The target is an auto-transporter adhesin head GIN domain-containing protein from Shewanella, possibly a single domain of it.

Target sequence: MYQVFRSFCALASVILPLQLAFAADNNIRLVQSDLELELGCIKSTQALSIALTLPKVFALSQDRSSLIIQNNNHVVAKLSGEASIRKFTGEANVDWLQSLTEIENAELTLEAISFRTGNTAISQFNLEKHKNNLSTFSASCKL

Starting binder sequence: MSRLFRFLLNFFREEAQQNQQENLTPEEKQRVYRRMFERADQLPEEDQDQAIEFLSYVDENGMTYAEAYEAAKAAAAAA

Backbone model:
Amino acid sequence: MYQVFRSFCALASVILPLQLAFAADNNIRLVQSDLELELGCIKSTQALSIALTLPKVFALSQDRSSLIIQNNNHVVAKLSGEASIRKFTGEANVDWLQSLTEIENAELTLEAISFRTGNTAISQFNLEKHKNNLSTFSASCKL
Amino acid sequence: MSRLFRFLLNFFREEAQQNQQENLTPEEKQRVYRRMFERADQLPEEDQDQAIEFLSYVDENGMTYAEAYEAAKAAAAAA
Repeated sequence: MYQVFRSFCALASVILPLQLAFAADNNIRLVQSDLELELGCIKSTQALSIALTLPKVFALSQDRSSLIIQNNNHVVAKLSGEASIRKFTGEANVDWLQSLTEIENAELTLEAISFRTGNTAISQFNLEKHKNNLSTFSASCKL
Repeated sequence: MSRLFRFLLNFFREEAQQNQQENLTPEEKQRVYRRMFERADQLPEEDQDQAIEFLSYVDENGMTYAEAYEAAKAAAAAA
């Protein structure tokens, strides 16, 4: 019984990071306080992979999830994806990334919702601090 | 005994006493998940992750919380 527990945990941890790195051509990682946002560009499909690590647990392993992004109490994005413990993963497109870089003085509210647990995790992200890095990343995705 | 195993033993002992039925409703399971998340907040992050993964395993395999308690006890004895 204990061997299954330990093997399961170790295997799950290894698989997730490897799959994300293999899928993206370019990546950028933005860190603010206990929140981490990773964006990956998949040029062949013009897809944007999104991984958000939140400071609190809100999900079980391999859990259906939504991410709601607001600016000034207006929803600017709703993404469907998966969650595991404290991490949301989903997909958007390059146009979504472009629209993010155009928001001035943006303080975003990020709300991840786990459908299996009914729990949510909410965090704030100051996009203004990262605009230059995002613009550089966006340009690289258009190659 | 590690903080992770002491936490798991206490959590599943209490849940087994309160939830003796084998087929919890989705709503009953969500309350158990919420209690786990609330109580695990005081653990170090790596212990939180392991506790949640263990609960995920218990749920995915249809284990009762009494079975989860025995599994955690066996794992603690082997550590």

All structures and outcomes described here come from computation, and none has been measured in the laboratory.

## Round 1: position 53

What does replacing E with K at position 53 do to the starting binder?

Predicted binding is essentially unchanged. In helix 3, E53 only grazes the target's F8, A12, S61 and I85, while lysine rests against I85, so the charge here seems to matter little. The starting design remains the reference, the best design so far, on which each round builds.

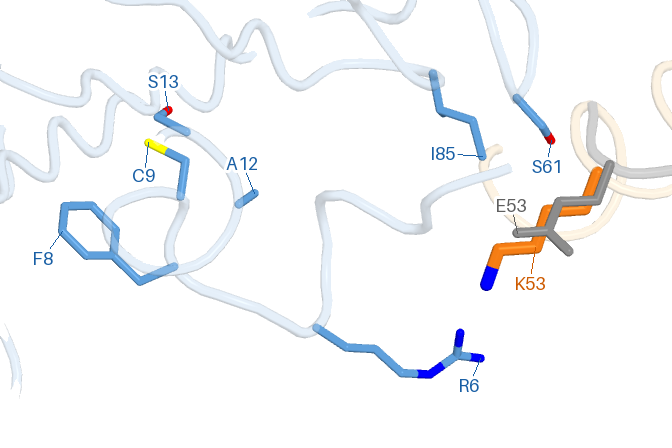
E to K at position 53, with the old side chain in gray, the new one in orange, and target residues including F8, S61 and I85 in blue. Only one of the repeated predictions is pictured each time, with dashes for its possible hydrogen bonds; the description keeps to bonds found in a majority of the models.

## Round 2: position 34

How does the binder take R to W at position 34, in helix 2?

It is predicted to bind far more weakly, and arginine stays. R34 only brushes the target's T117, yet the tryptophan variant cannot be placed reliably on the target. A rigid, bulky ring may not fit where a flexible side chain does.

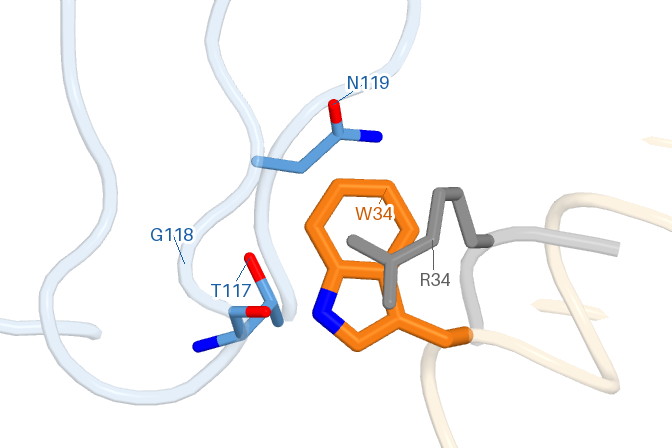
R to W at position 34, beside the target's T117, G118 and N119.

## Round 3: positions 37 and 49

What follows from F to Y at position 37 together with D to L at position 49?

The pair is computed to be highly unfavorable and is dropped. F37 lies against the target's V57 through L60, T117 and N119, while D49 touches I85 and forms a salt bridge with R86. The variant has no dependable bound structure. Burying a hydroxyl or losing the bridge could each be responsible.

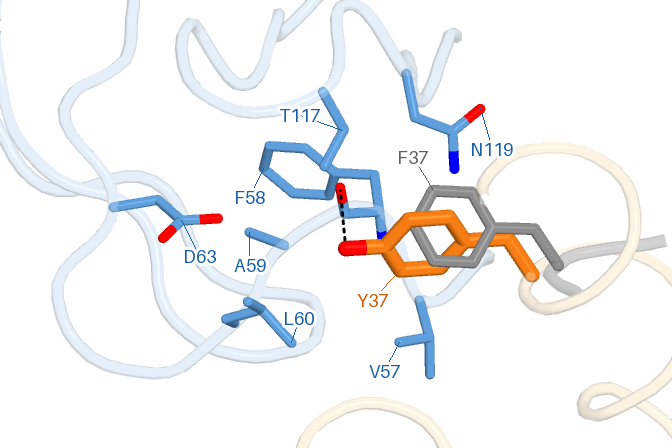
F to Y at position 37, among target residues including V57, F58, L60 and T117.

## Round 4: positions 5 and 50

What about F to L at binder position 5, with Q to E at position 50?

Predicted binding stays about level, and the reference stands. Neither position, in helices 1 and 3 respectively, keeps a consistent contact with the target before or after, which probably explains the indifference.

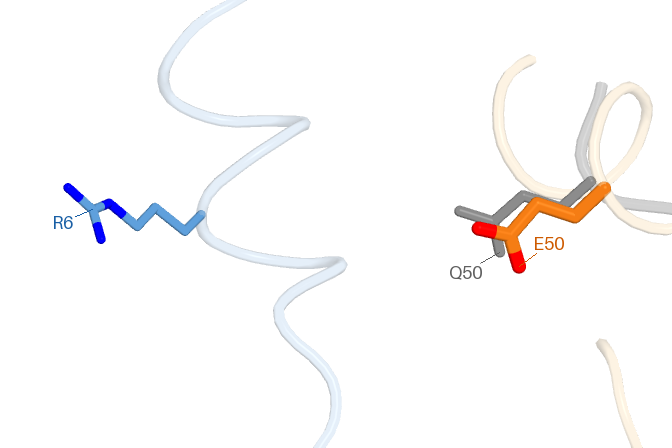
Q to E at position 50, shown with the target's R6.

## Round 5: positions 37 and 41

How does helix 2 fare with F to I at position 37 and D to Q at position 41?

This design is predicted to bind more tightly and becomes the reference. Isoleucine keeps the ring's contacts with the target's V57, F58, T117 and N119. Where D41 has no lasting partner, the longer, neutral Q41 lies against the target's K56 and hydrogen bonds to the V57 backbone.

Elsewhere, binder Q30 gains a hydrogen bond to the backbone of target F115, and binder Q48 trades its bond to target R86 for contact with V57. This round alone cannot divide the credit between the replacements.

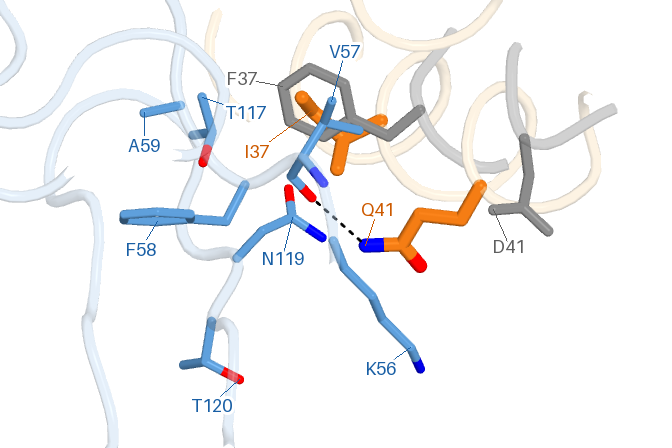
F to I at position 37 and D to Q at position 41, with target residues including K56, V57, F58 and N119.

## Round 6: position 49

What is the effect of D to I at position 49, in helix 3?

Predicted binding is reduced, so the replacement is not adopted. Isoleucine still touches the target's I85 but cannot form the salt bridge with R86. Binder residues I37, I52 and L55 also lose contact with target V57, I85 and L60 respectively, suggesting a wider loosening.

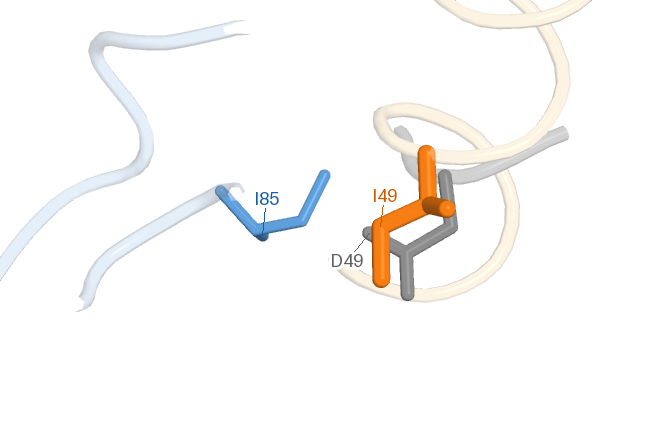
D to I at position 49 near the target's I85, with the old binder laid onto the new pose.

## Round 7: position 45

And E to L at position 45, a turn earlier in the same helix?

The variant is predicted to bind far better and takes over as the reference. E45 both lies against the target's R86 and forms a salt bridge with it, whereas leucine keeps only the packing. A nonpolar side chain may suit the hydrocarbon stretch of that arginine, though the contacts do not explain so large a gain.

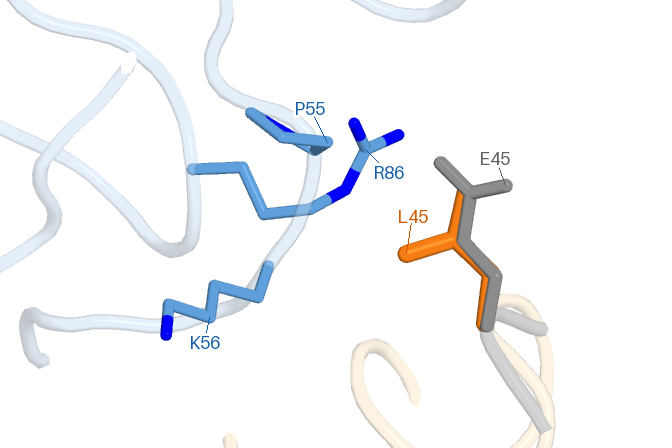
E to L at position 45 near the target's P55, K56 and R86, with the old binder laid onto the new pose.

## Round 8: position 49

With L45 in place, what does D to I at position 49 do?

It is computed to be favorable and is carried forward. The salt bridge goes again, but isoleucine now sits against both I85 and R86 of the target. Binder Q41 adds a hydrogen bond to the backbone of target T120, while binder L45 and Q48 reach target D34 and K56 respectively.

The only sequence difference from round 6 is at position 45. Plausibly L45 and I49 form a continuous nonpolar surface beside R86, so the worth of a replacement can depend on its neighbors.

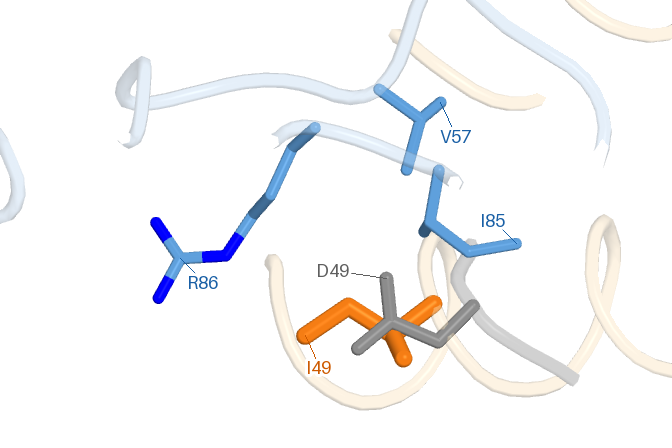
D to I at position 49, with the target's V57, I85 and R86.

## Round 9: position 75

Does A to L at position 75, in helix 4, alter the prediction?

Predicted binding is much the same, and alanine is retained. Unlike alanine, leucine reaches the target's M1 and Y2, but binder F54 and Y57 let go of target F5 and F8. The gains and losses may cancel.

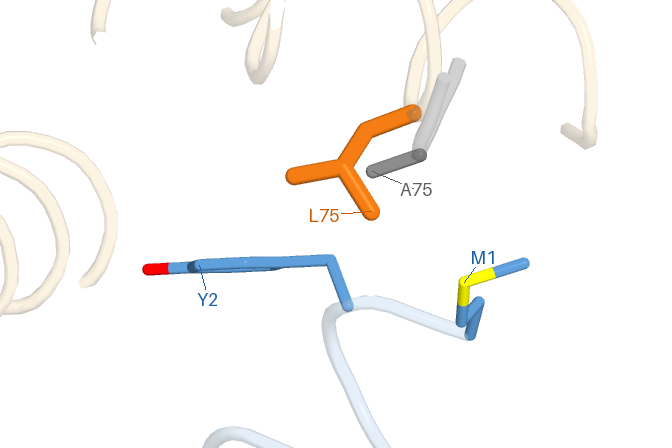
A to L at position 75, beside the target's M1 and Y2.

## Round 10: position 19

What happens with N to H at position 19?

The replacement leaves predicted binding about where it is and is not kept. This position lies in a binder loop, and neither side chain engages the target in any lasting way.

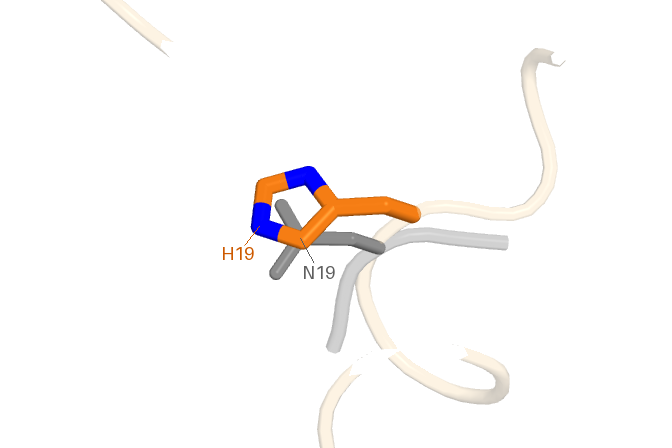
N to H at position 19, with no target residue near enough to be drawn.

## Round 11: position 52

How does I to V at position 52, in helix 3, compare?

It is computed to be roughly neutral, so isoleucine stays. Both side chains meet the target's hydrophobic V57, L60 and I85, although binder I37 loses touch with target A59. The shorter valine apparently covers this patch adequately.

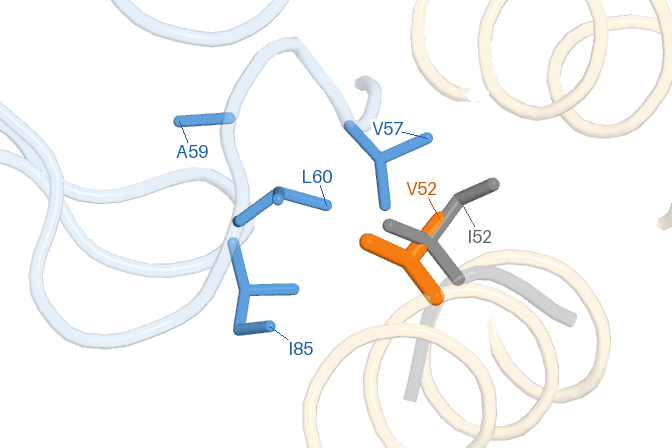
I to V at position 52, with the target's V57, A59, L60 and I85.

## Round 12: positions 50 and 53

What comes of Q to L at position 50 plus E to L at position 53?

Predicted binding is sharply reduced, and both are discarded. In the current reference Q50 touches the target's F5, which L50 does not, while position 53 meets target I85 either way.

The binder shifts: its Q30 and E60 gain contacts with target R116, but the hydrogen bond from Q30 to target F115 goes, as does the packing of binder I37 and L45 against target V57 and D34. The added nonpolar surface may encourage a poorer placement, though neither leucine can be singled out.

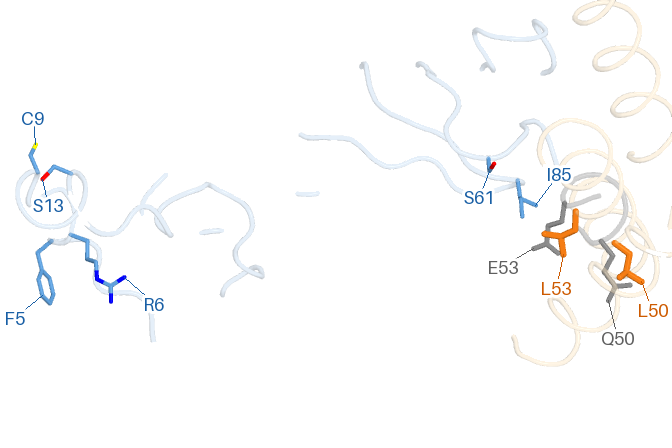
E to L at position 53 and Q to L at position 50, with target residues including F5, C9 and I85.

## Round 13: position 71

How much does A to S at position 71, in helix 4, matter?

Predicted binding is practically unchanged, and the reference holds. Serine gives up alanine's contact with the target's M1, which therefore seems to contribute little.

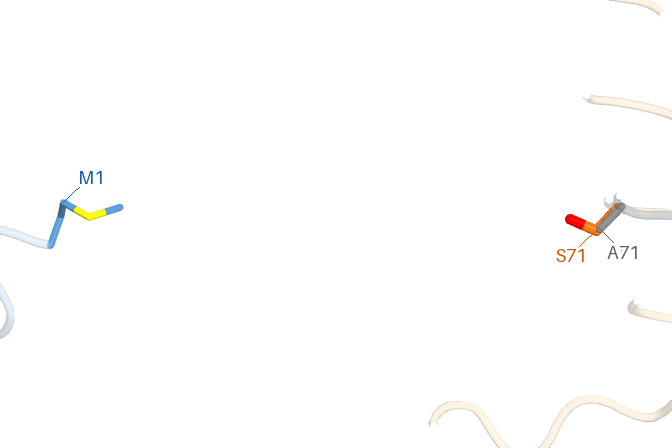
A to S at position 71, beside the target's M1.

## Round 14: positions 54 and 60

Where do F to V at position 54 and E to Y at position 60 lead?

The design is predicted to bind worse and is set aside. Valine meets the target's F8 in place of F5, and tyrosine, like the glutamate, only skims the target. Binder Y57 and A75 pick up target L11 and F5, but binder Q41, Q48 and E53 lose their links to target T120, K56 and I85. Removing the F54 ring may unsettle helix 3, but its effect is not isolated.

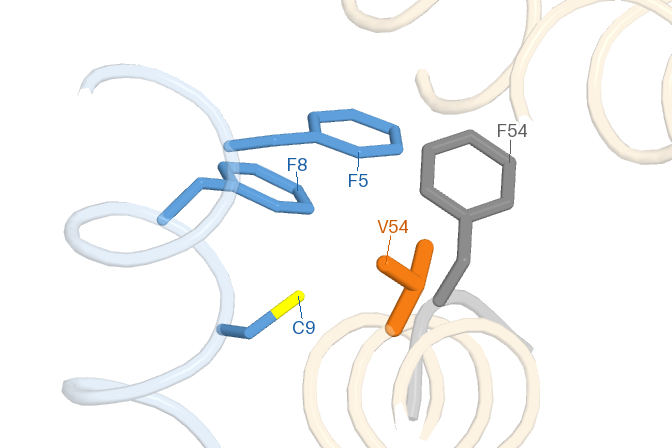
F to V at position 54, with the target's F5, F8 and C9.

## Round 15: position 37

What does I to E at position 37 bring?

Much weaker binding is predicted, and isoleucine remains. I37 nestles among the target's V57, F58, A59, T117 and N119, whereas the glutamate variant finds no trustworthy placement. The likely cost is burying a charge against a largely nonpolar surface.

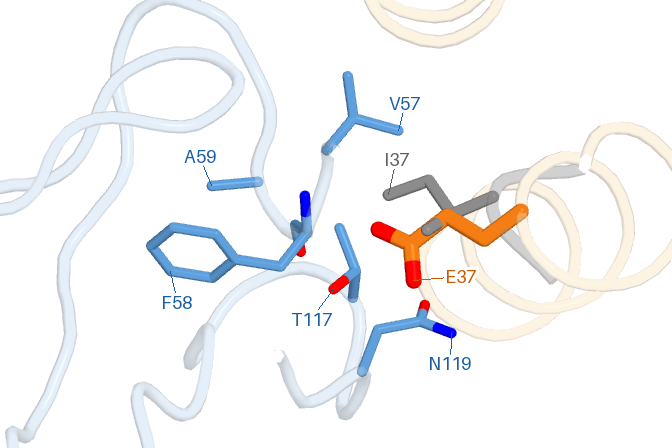
I to E at position 37 near target V57, F58 and T117, with the variant laid onto the earlier design's pose.

## Round 16: positions 52 and 60

What if I to V at position 52 is combined with E to Q at position 60?

There is no appreciable change in predicted binding, and neither is adopted. Valine again preserves the contacts with target V57, L60 and I85. Glutamine turns a glancing contact with target S61 into a hydrogen bond, which may merely replace one with water.

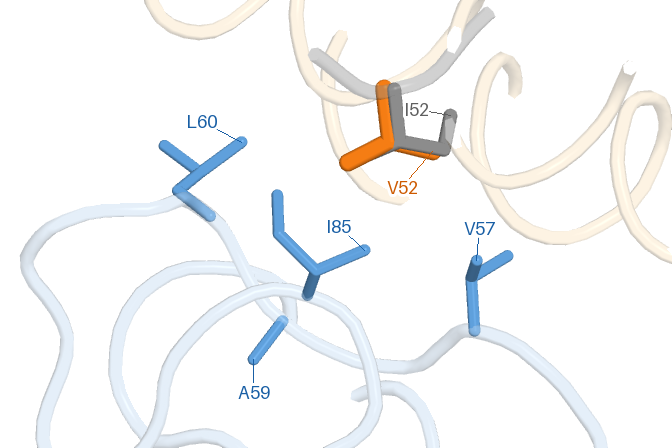
I to V at position 52, among the target's V57, A59, L60 and I85.

## Round 17: position 37

How does I to F at position 37, restoring the starting residue, turn out?

It is computed to be strongly unfavorable, so I37 is kept. The ring touches the same target residues as isoleucine, but binder R34 loses its backbone hydrogen bond to target N119, and binder Q41 loses its hold on target K56 and the V57 backbone. Phenylalanine is accommodated in the starting design, but here its bulk seems to keep its neighbors from their partners.

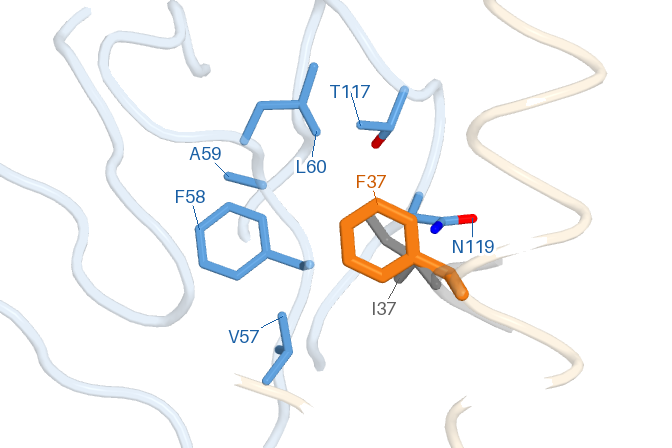
I to F at position 37, with target residues including V57, F58, T117 and N119.

## Round 18: positions 45 and 57

What results from L to T at position 45 with Y to M at position 57?

The binder is predicted to bind more weakly, and the reference stays. Threonine scarcely reaches the target's P55 and R86, where leucine rests against D34 and R86. Methionine loses tyrosine's contacts with target V4 and F8, and binder Q41, Q48 and E53 shed contacts too. Either loss of nonpolar packing could explain the drop.

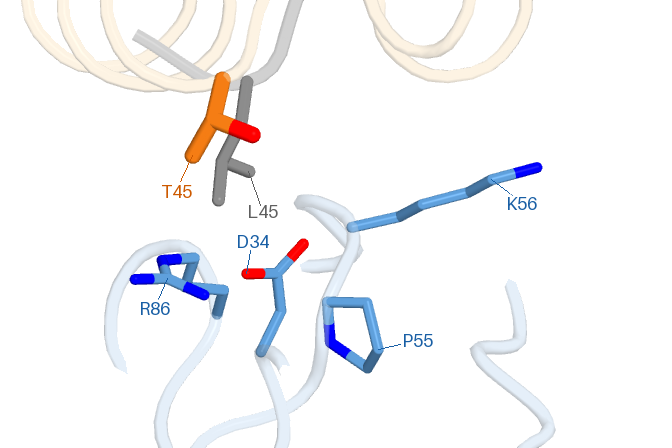
L to T at position 45, with the target's D34, P55, K56 and R86.

## Round 19: position 41

How does the interface respond to Q to L at position 41?

Predicted binding is greatly reduced, and glutamine stays. Leucine still lies against the target's K56, but its side chain cannot hydrogen bond to the backbone of V57 or T120. Binder Q48 also loses its bond to the target V57 backbone, and new contacts from binder Q30 and A75 do not compensate. The glutamine amide appears to anchor this region.

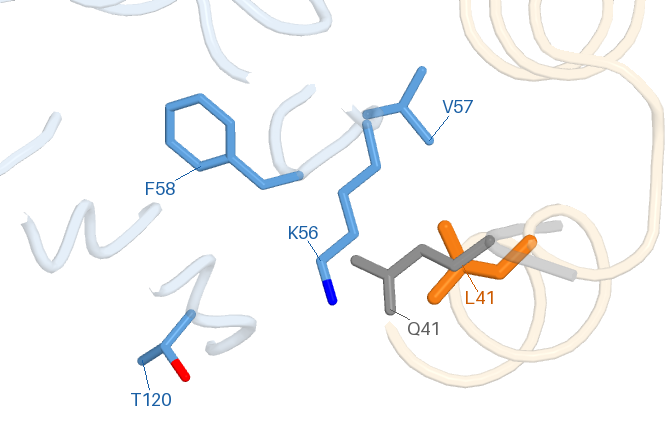
Q to L at position 41, with the target's K56, V57, F58 and T120.

## What the predictions favor

The best design overall comes from round 8 and is predicted to bind far more tightly than the start. It carries F to I at position 37, D to Q at position 41, E to L at position 45 and D to I at position 49.

Final binder sequence: MSRLFRFLLNFFREEAQQNQQENLTPEEKQRVYRRMIERAQQLPLEDQIQAIEFLSYVDENGMTYAEAYEAAKAAAAAA

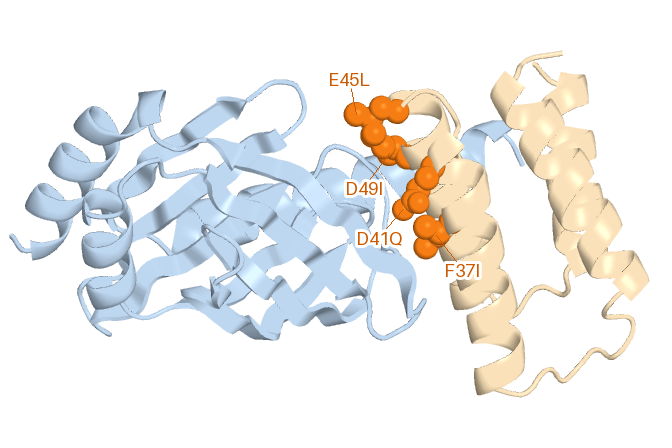
The final complex, with the target in pale blue, the binder in pale orange, and side chains that differ from the start as orange spheres.

Binder helices 2 and 3 carry the modelled interface. The predictions favor a compact hydrophobic residue at position 37, against target V57 and F58, and an amide at position 41 that can reach the target backbone. Beside target R86 they favor leucine at position 45 and, once that is present, isoleucine at position 49, even at the cost of salt bridges. Position 52 accepts isoleucine or valine. Binder R34 is best retained, as perhaps are the aromatic F54 and Y57, although those two are tested only in paired replacements.

The predictions disfavor a negative charge or an aromatic ring at position 37, tryptophan at 34, leucine at 41, and leucines at 50 and 53 together, and they show no benefit from the replacements tried in the loop or helix 4.